User: The target is ribonuclease P protein component 1, a subunit of the enzyme that trims precursor tRNAs. Where does this 72-residue minibinder sit on it?

Target: MKITPHNLILHELIGLVADIIESTNSSLIGIKGKVVFETRNTIIIEDQKDLKEKIIPKSCVTFIFTLPDARVKVNGKLLVSRPEDRIKKNLKKVKFKLNFIKTYD

Starting binder: EEIFFDENGNKITVRKDGDRYIITFKIDGEYYITEAALDEPVDIPNGRVYFKDENTIVIEYDGKTYTAVREQ

Modelled complex:
């Protein structure tokens, strides 16, 4: 199965490179490495700087996941669920049409 | 099956997940995935996303405002 930005939330995250760009805990910002494990509430990243596993709470961070053809910023709250439950979810698309609206000051 | 790009190649995809919505959008070549609910704006890097009403999503990004309207 090919991972894309549109199916990322339905895809296992183990093996992806993740980068933390925002967090309520500033000590987590800048951690980057391969996802090695995932729980309901955490992602465990092998930090590329020291090769140690870092436990990242999903709900308080914004991730960038690096995919073969894209970089995708993901609000970590979205990922709070057991991995097997998230992957099996029946997510129905709701059709929206995007329009550009002139910005007002 | 409709085209969802604006004039600049911007795109939005919306999925319903129980009581919340998962919003994937591409703006200025960047992809973002976040959740949103009707009553709560959500912060994103350089902006925010919120429902103006149940049929209208507003994305504020980098000083610009984009609107997505639910198709009937």
């Amino acid at each position: 199965m090919k991972i894309t930005p549109h199916n990322l939330i339905l895809h296992e995250l183990i093996g992806l490179v993740a980068d933390i760009i925002e967090s309520t805990n500033s000590s987590l910002i800048g951690i980057k490495g391969k996802v090695v494990f995932e729980t309901r509430n955490t992602i465990i990243i092998e930090d590329q700087k020291d090769l140690k596993e870092k436990i990242i709470p999903k709900s308080c961070v914004t991730f960038i996941f690096t995919l073969p053809d894209a970089r995708v910023k993901v609000n970590g709250k979205l990922l709070v669920s057991r991995p097997e439950d998230r992957i099996k979810k029946n997510l129905k698309k709701v059709k929206f049409k995007l329009n550009f609206i002139k910005t007002y000051d | 099956e409709e085209i969802f790009f604006d004039e600049n190649g911007n795109k939005i995809t919306v999925r319903k997940d129980g009581d919340r919505y998962i919003i994937t959008f591409k703006i200025d070549g960047e992809y973002y995935i976040t959740e949103a609910a009707l009553d709560e704006p959500v912060d994103i890097p350089n902006g925010r996303v919120y429902f103006k009403d149940e049929n209208t999503i507003v994305i504020e990004y980098d000083g610009k405002t984009y609107t997505a309207v639910r198709e009937q």

Advisor: Binder strand 4 pairs with a target strand at Lys73, while binder side chains cover the target's Pro5, His6, Leu8, Ile9, Ala70, Val72, Val74 and Leu78. All structures and binding effects here come from computation, not measurement. Each design modifies the template, the best binder so far.

User: What does Val14Leu + Ile57Glu do?

Advisor: In the binder, Val14 on strand 2 rests against target Phe96, while Ile57 on strand 6 has no lasting contact. The result is a large predicted loss, with no reliable placement. Leucine may crowd Phe96, or glutamate may disturb the binder's fold.

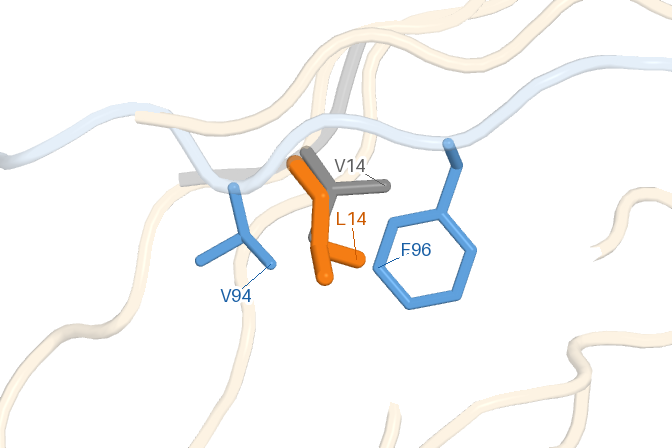
Val14Leu is overlaid on the template pose near target Val94 and Phe96, with the old side chain gray, the new orange and target residues blue. The close-ups each come from a single predicted structure, whose polar contacts are dashed; the discussion ignores those that don't recur across predictions.

User: And Arg20Tyr?

Advisor: Arg20, on strand 3, lies against target Leu78 and hydrogen-bonds to its backbone. This design underperforms in silico. Its position is uncertain, but a rigid ring may be unable to reproduce arginine's bond.

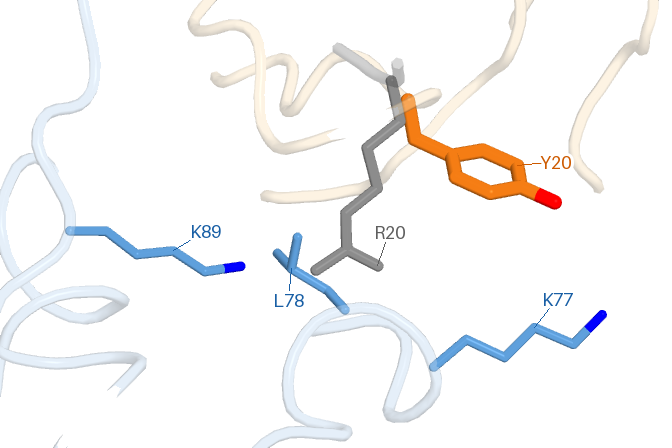
Arg20Tyr is overlaid on the template pose near target Lys77, Leu78 and Lys89.

User: What about Lys16Phe?

Advisor: Lys16, on strand 2, grazes target Val94. Predicted binding is about the same, so the template stays. Phe16 makes a backbone hydrogen bond with target Lys92, but losses elsewhere, including binder Ile33 against target Leu8, may offset it.

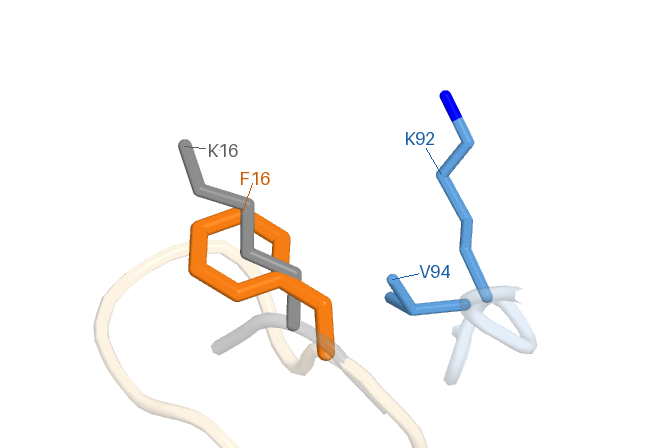
Lys16Phe is shown with target Lys92 and Val94.

User: How does Arg15Val + Arg70Trp fare?

Advisor: Arg15, on strand 2, hydrogen-bonds to the backbone of target His6, and Arg70, on strand 7, brushes target Phe96. The design scores level with the template and is not kept. In a shifted pose, Val15 meets target Leu91, Lys92 and Lys93, and Trp70 meets target Val94 and Phe96, perhaps compensating for the missing bond.

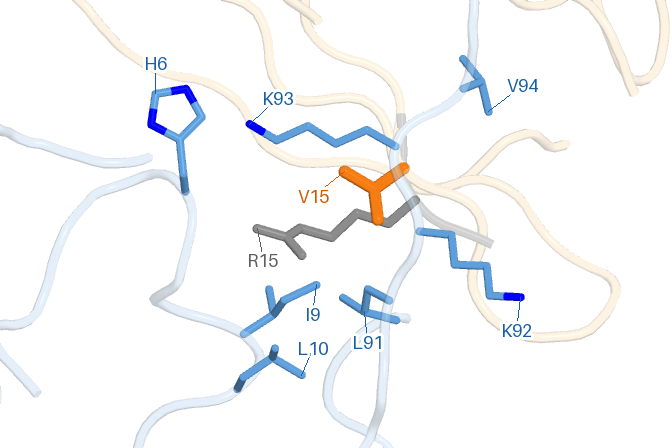
Arg15Val is shown with target His6, Leu91, Lys92 and Lys93.

User: And Arg15Gln alone?

Advisor: This replaces the same arginine at target His6, and the design is predicted to bind more weakly. The binder shifts, yet glutamine keeps the backbone bond, so the contacts do not explain the loss.

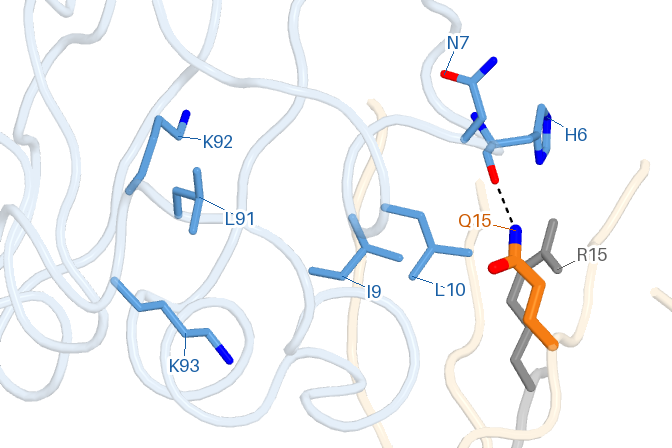
Arg15Gln is shown with target His6, Asn7 and Ile9.

User: What happens with Thr24Ser + Tyr31Trp?

Advisor: Thr24, on strand 3, touches target His6. Tyr31, on strand 4, covers target Pro5, Ala70 and Val72 and pairs with the Lys73 backbone. The design scores below the template and has no dependable pose. Serine gives up a methyl group and tryptophan may be too bulky; either could matter.

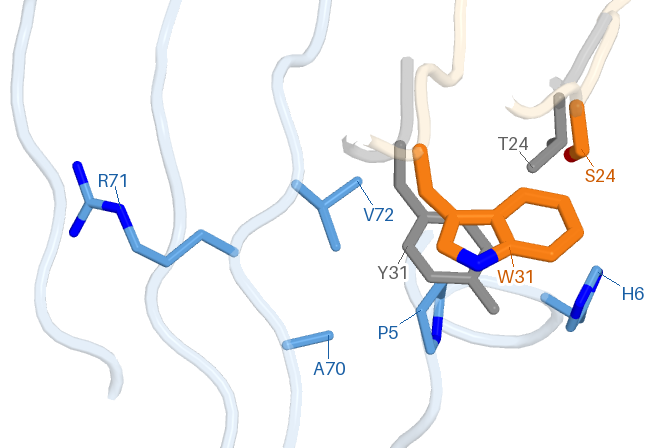
Thr24Ser + Tyr31Trp is overlaid on the template pose near target Pro5, His6, Ala70 and Val72.

User: What about Ile33Tyr + Glu71Tyr?

Advisor: Ile33, on strand 4, nestles among target Leu8, Ile9, Val72 and Val74, while the binder's loop residue Glu71 has no regular partner. By the model, this design is far less likely to bind. No clear complex emerges, plausibly because tyrosine overfills that aliphatic patch, though the two substitutions are not separated.

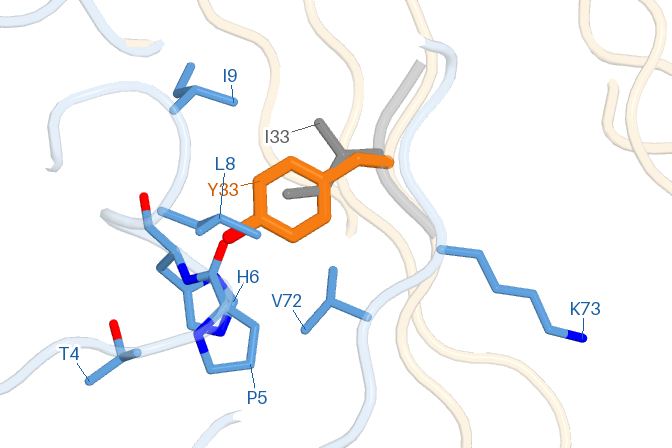
Ile33Tyr is overlaid on the template pose near target Leu8, Ile9 and Val72.

User: And Tyr31Phe + Ile57Ala?

Advisor: Tyr31 covers target Pro5, Ala70 and Val72, and Ile57 has no stable contact. The prediction is essentially unchanged, and neither substitution is carried forward. Phe31 keeps the packing and backbone bond, suggesting the hydroxyl is dispensable, while Ala57 touches target Phe96.

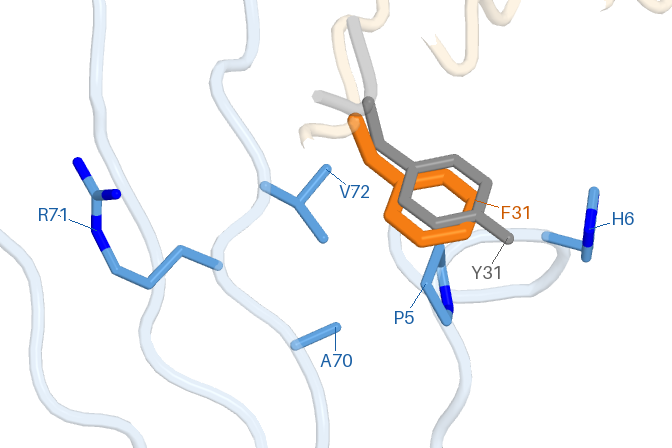
Tyr31Phe is shown with target Pro5, Ala70 and Val72.

User: What does Glu30Asp do?

Advisor: Glu30, on strand 4, has no consistent target partner. The design performs comparably in silico, leaving the template in place. Asp30 forms a salt bridge with target Arg71 in a shifted pose, but pairing charges also costs hydration, which may cancel the benefit.

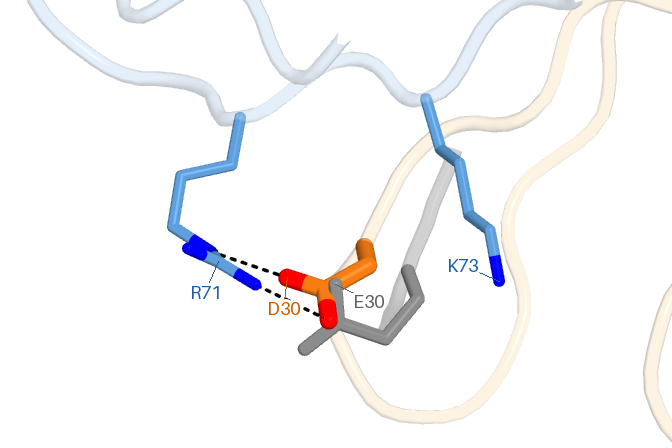
Glu30Asp is shown with target Arg71 and Lys73.

User: How about Val14Tyr + Arg15His?

Advisor: These strand 2 neighbors contact target Phe96 and the His6 backbone, respectively. Replacing both brings a predicted loss and an unresolved pose. Tyrosine may be too large, or histidine may be a poor stand-in for the longer, charged arginine.

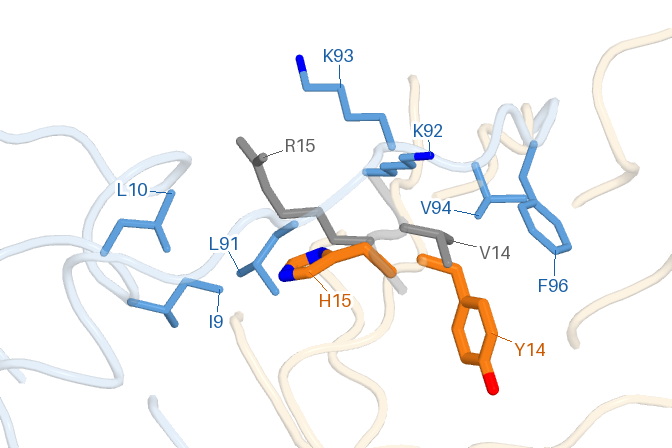
Val14Tyr + Arg15His is overlaid on the template pose near target Ile9, Val94 and Phe96.

User: And Thr24Ile + Tyr32Asp?

Advisor: Thr24 leans on target His6, and Tyr32, on strand 4, on target Lys73. This design outperforms the template in silico and replaces it. Both new residues keep those partners. Binder Ile3 and Phe5 reach target Leu98, while binder Lys11 and Arg15 loosen from His6. Isoleucine may cover the histidine ring better, and aspartate may complement lysine's charge, but neither can be credited alone.

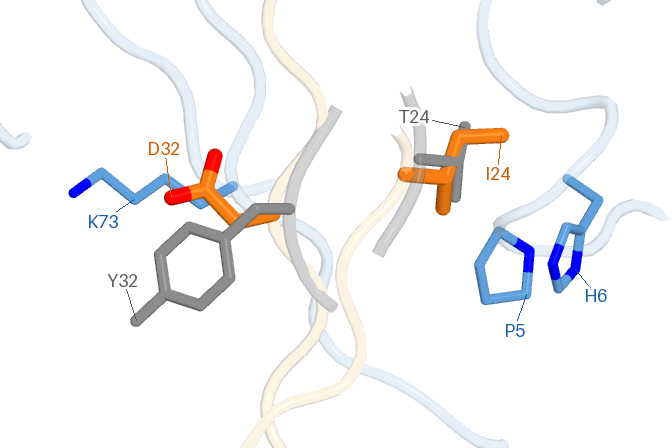
Thr24Ile + Tyr32Asp is shown with target Pro5, His6 and Lys73.

User: What about Val14Ile + Ala68Leu?

Advisor: Val14 now pairs with the backbone of target Val94 and contacts both it and Phe96. Ala68, on strand 7, meets target Phe96 and Leu98. The design scores far below the template and cannot be placed reliably. Both substitutions add bulk near Phe96, where room may be limited.

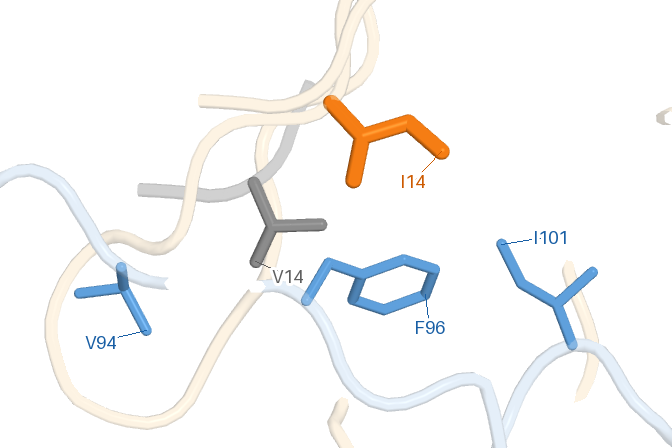
Val14Ile is shown with target Val94, Phe96 and Ile101.

User: What does Lys11Pro do?

Advisor: Lys11, on strand 2, only skims target His6. The substitution gives a predicted gain and joins the template. Pro11 has no lasting contact, but the binder shifts: Arg15 regains its bond to target His6, Glu30 forms salt bridges with target Arg71 and Lys73, and binder Ile3 and Phe5 lose their packing. Proline may act indirectly by restricting the backbone.

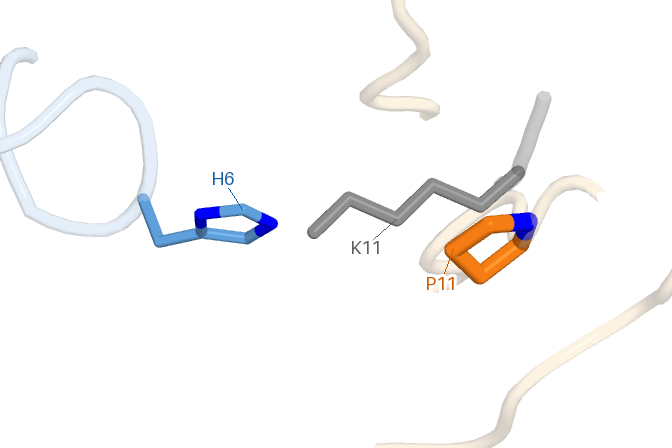
Lys11Pro is shown with target His6.

User: And Arg20Met + Glu35Ala?

Advisor: Arg20 no longer holds a target contact in this template, and Glu35, on strand 4, lies against target Leu78. The design is predicted to bind more tightly and becomes the template. Met20 has no regular partner and Ala35 merely brushes Leu78, so new contacts do not explain the gain. Removing charges near a hydrophobic leucine might help.

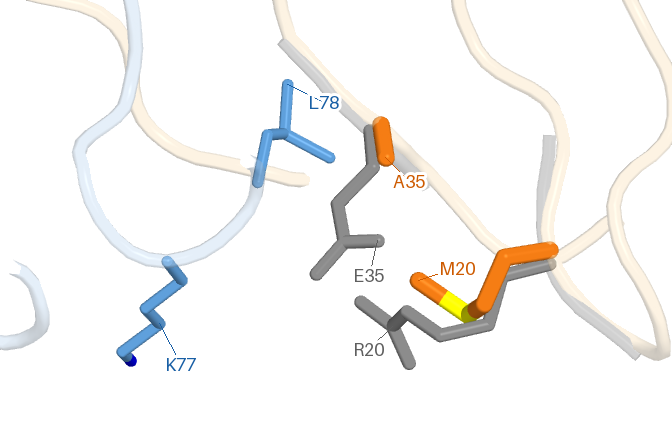
Arg20Met + Glu35Ala is shown with target Lys77 and Leu78.

User: How does Arg15Glu + Val42Leu fare?

Advisor: Arg15 bonds to the backbone of target His6, and Val42, in a binder loop, grazes target Asn75. The predicted loss is large, with no trustworthy pose. Glutamate reverses the charge and cannot donate arginine's hydrogen bond, a plausible cause, although Leu42 may contribute.

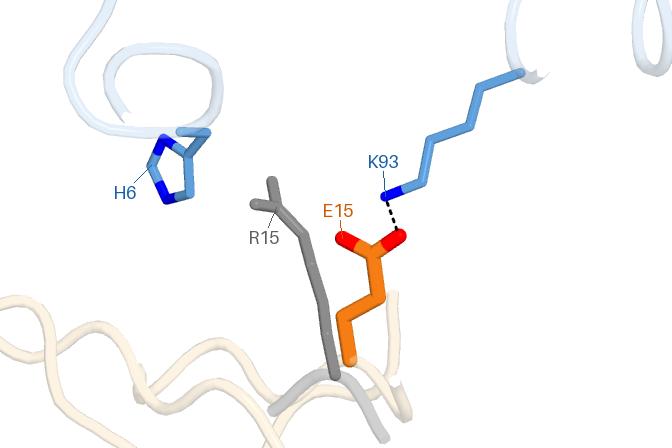
Arg15Glu is shown with target His6 and Lys93.

User: What about Val69Ile?

Advisor: Val69, on strand 7, makes no sustained target contact. The prediction hardly moves, and the template stands. Ile69 finds no partner either, probably leaving its extra carbon outside the interface.

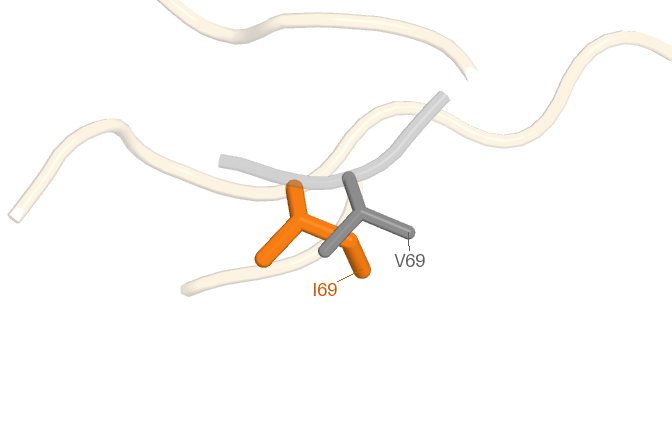
Val69Ile is shown with no target residue close enough to draw.

User: And Thr34Met?

Advisor: Thr34, on strand 4, lightly touches target Asn75 and Leu78. The design is predicted to bind far more weakly, and its placement is unclear. Such light contacts hardly explain that. Threonine's branched shape may support the pairing strand, or the longer methionine may not fit.

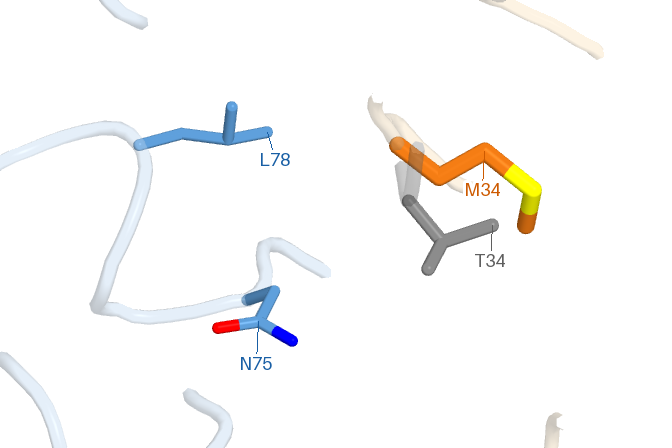
Thr34Met is shown with target Asn75 and Leu78.

User: What happens with Tyr31Ser + Pro45Gln?

Advisor: Tyr31 covers target Pro5, Ala70 and Val72, with backbone bonds to Arg71 and Lys73. Pro45, in a binder loop, sits against target Ile21, Glu22, Thr62 and Lys73. The design underperforms heavily in silico, without a settled pose. Serine removes the aromatic surface and glutamine the loop's rigid ring, so either patch may suffer.

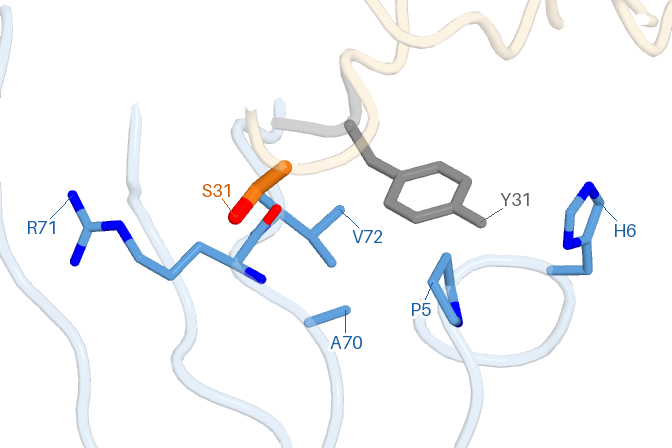
Tyr31Ser is overlaid on the template pose near target Pro5, Ala70 and Val72.

User: And Val42Asp + Pro45Gln?

Advisor: Val42 skims target Asn75, and Pro45 occupies the patch around target Ile21. By the model, this design is much less likely to bind, and no convincing complex forms. Two large losses sharing Pro45Gln suggest the proline matters, though neither isolates it, and a charge at binder position 42 could also hurt.

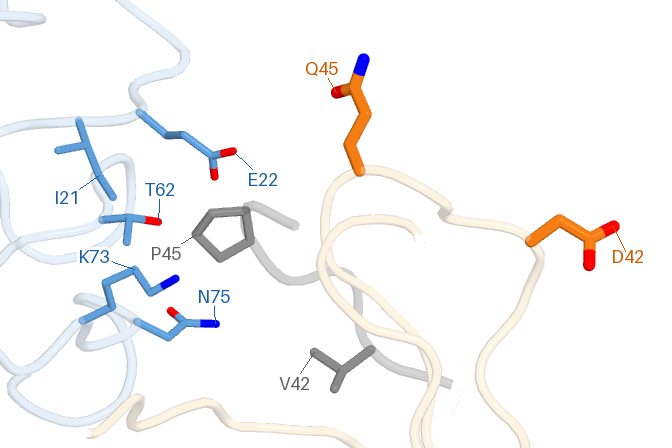
Val42Asp + Pro45Gln is overlaid on the template pose near target Ile21, Glu22, Thr62, Lys73 and Asn75.

User: Which design is best overall, and what does this target want?

Advisor: The best carries Lys11Pro + Arg20Met + Thr24Ile + Tyr32Asp + Glu35Ala. It scores far above the start, with a confidently predicted interface.

Final binder: EEIFFDENGNPITVRKDGDMYIIIFKIDGEYDITAAALDEPVDIPNGRVYFKDENTIVIEYDGKTYTAVREQ

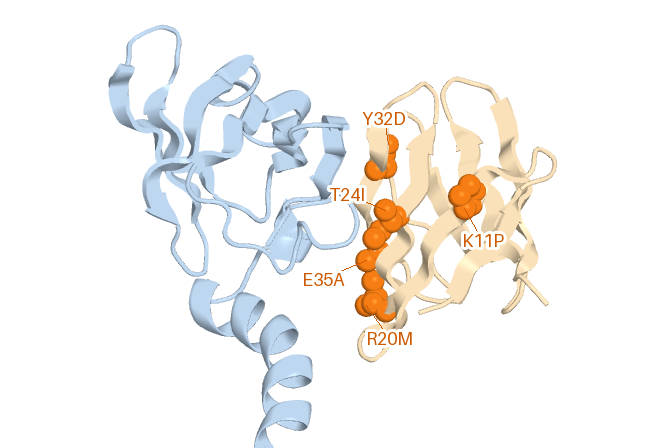
The final complex shows the target in pale blue and the binder in pale orange, with side chains that differ from the start as orange spheres.

The predictions favor a binder strand that pairs with the backbone of target Arg71, Lys73 and Asn75. On that strand, position 31 suits tyrosine or phenylalanine over target Pro5, Ala70 and Val72, and position 33 suits isoleucine among target Leu8, Ile9, Val72 and Val74. Acidic neighbors complement the target's positive charges: binder Glu30 bridges to Arg71 and Lys73, and binder Asp32 to Lys73. That lysine also hydrogen-bonds to binder Asn46 and Tyr61.

Around this core, the favored binder places Ile22 on target Ile9, surrounds target His6 with hydrophobic Ile24 and hydrogen-bonding Thr13 and Arg15, and keeps Pro45 against the patch at target Ile21. Proline at binder position 11 appears to help indirectly, and uncharged Met20 and Ala35 are favored as a pair.

The predictions argue against methionine at binder position 34, tyrosine at 20 and glutamine at 15. With less certainty, because the substitutions come in pairs, they also discourage extra bulk at 14, 33 or 68, tryptophan or serine at 31, histidine or glutamate at 15, and glutamine at 45.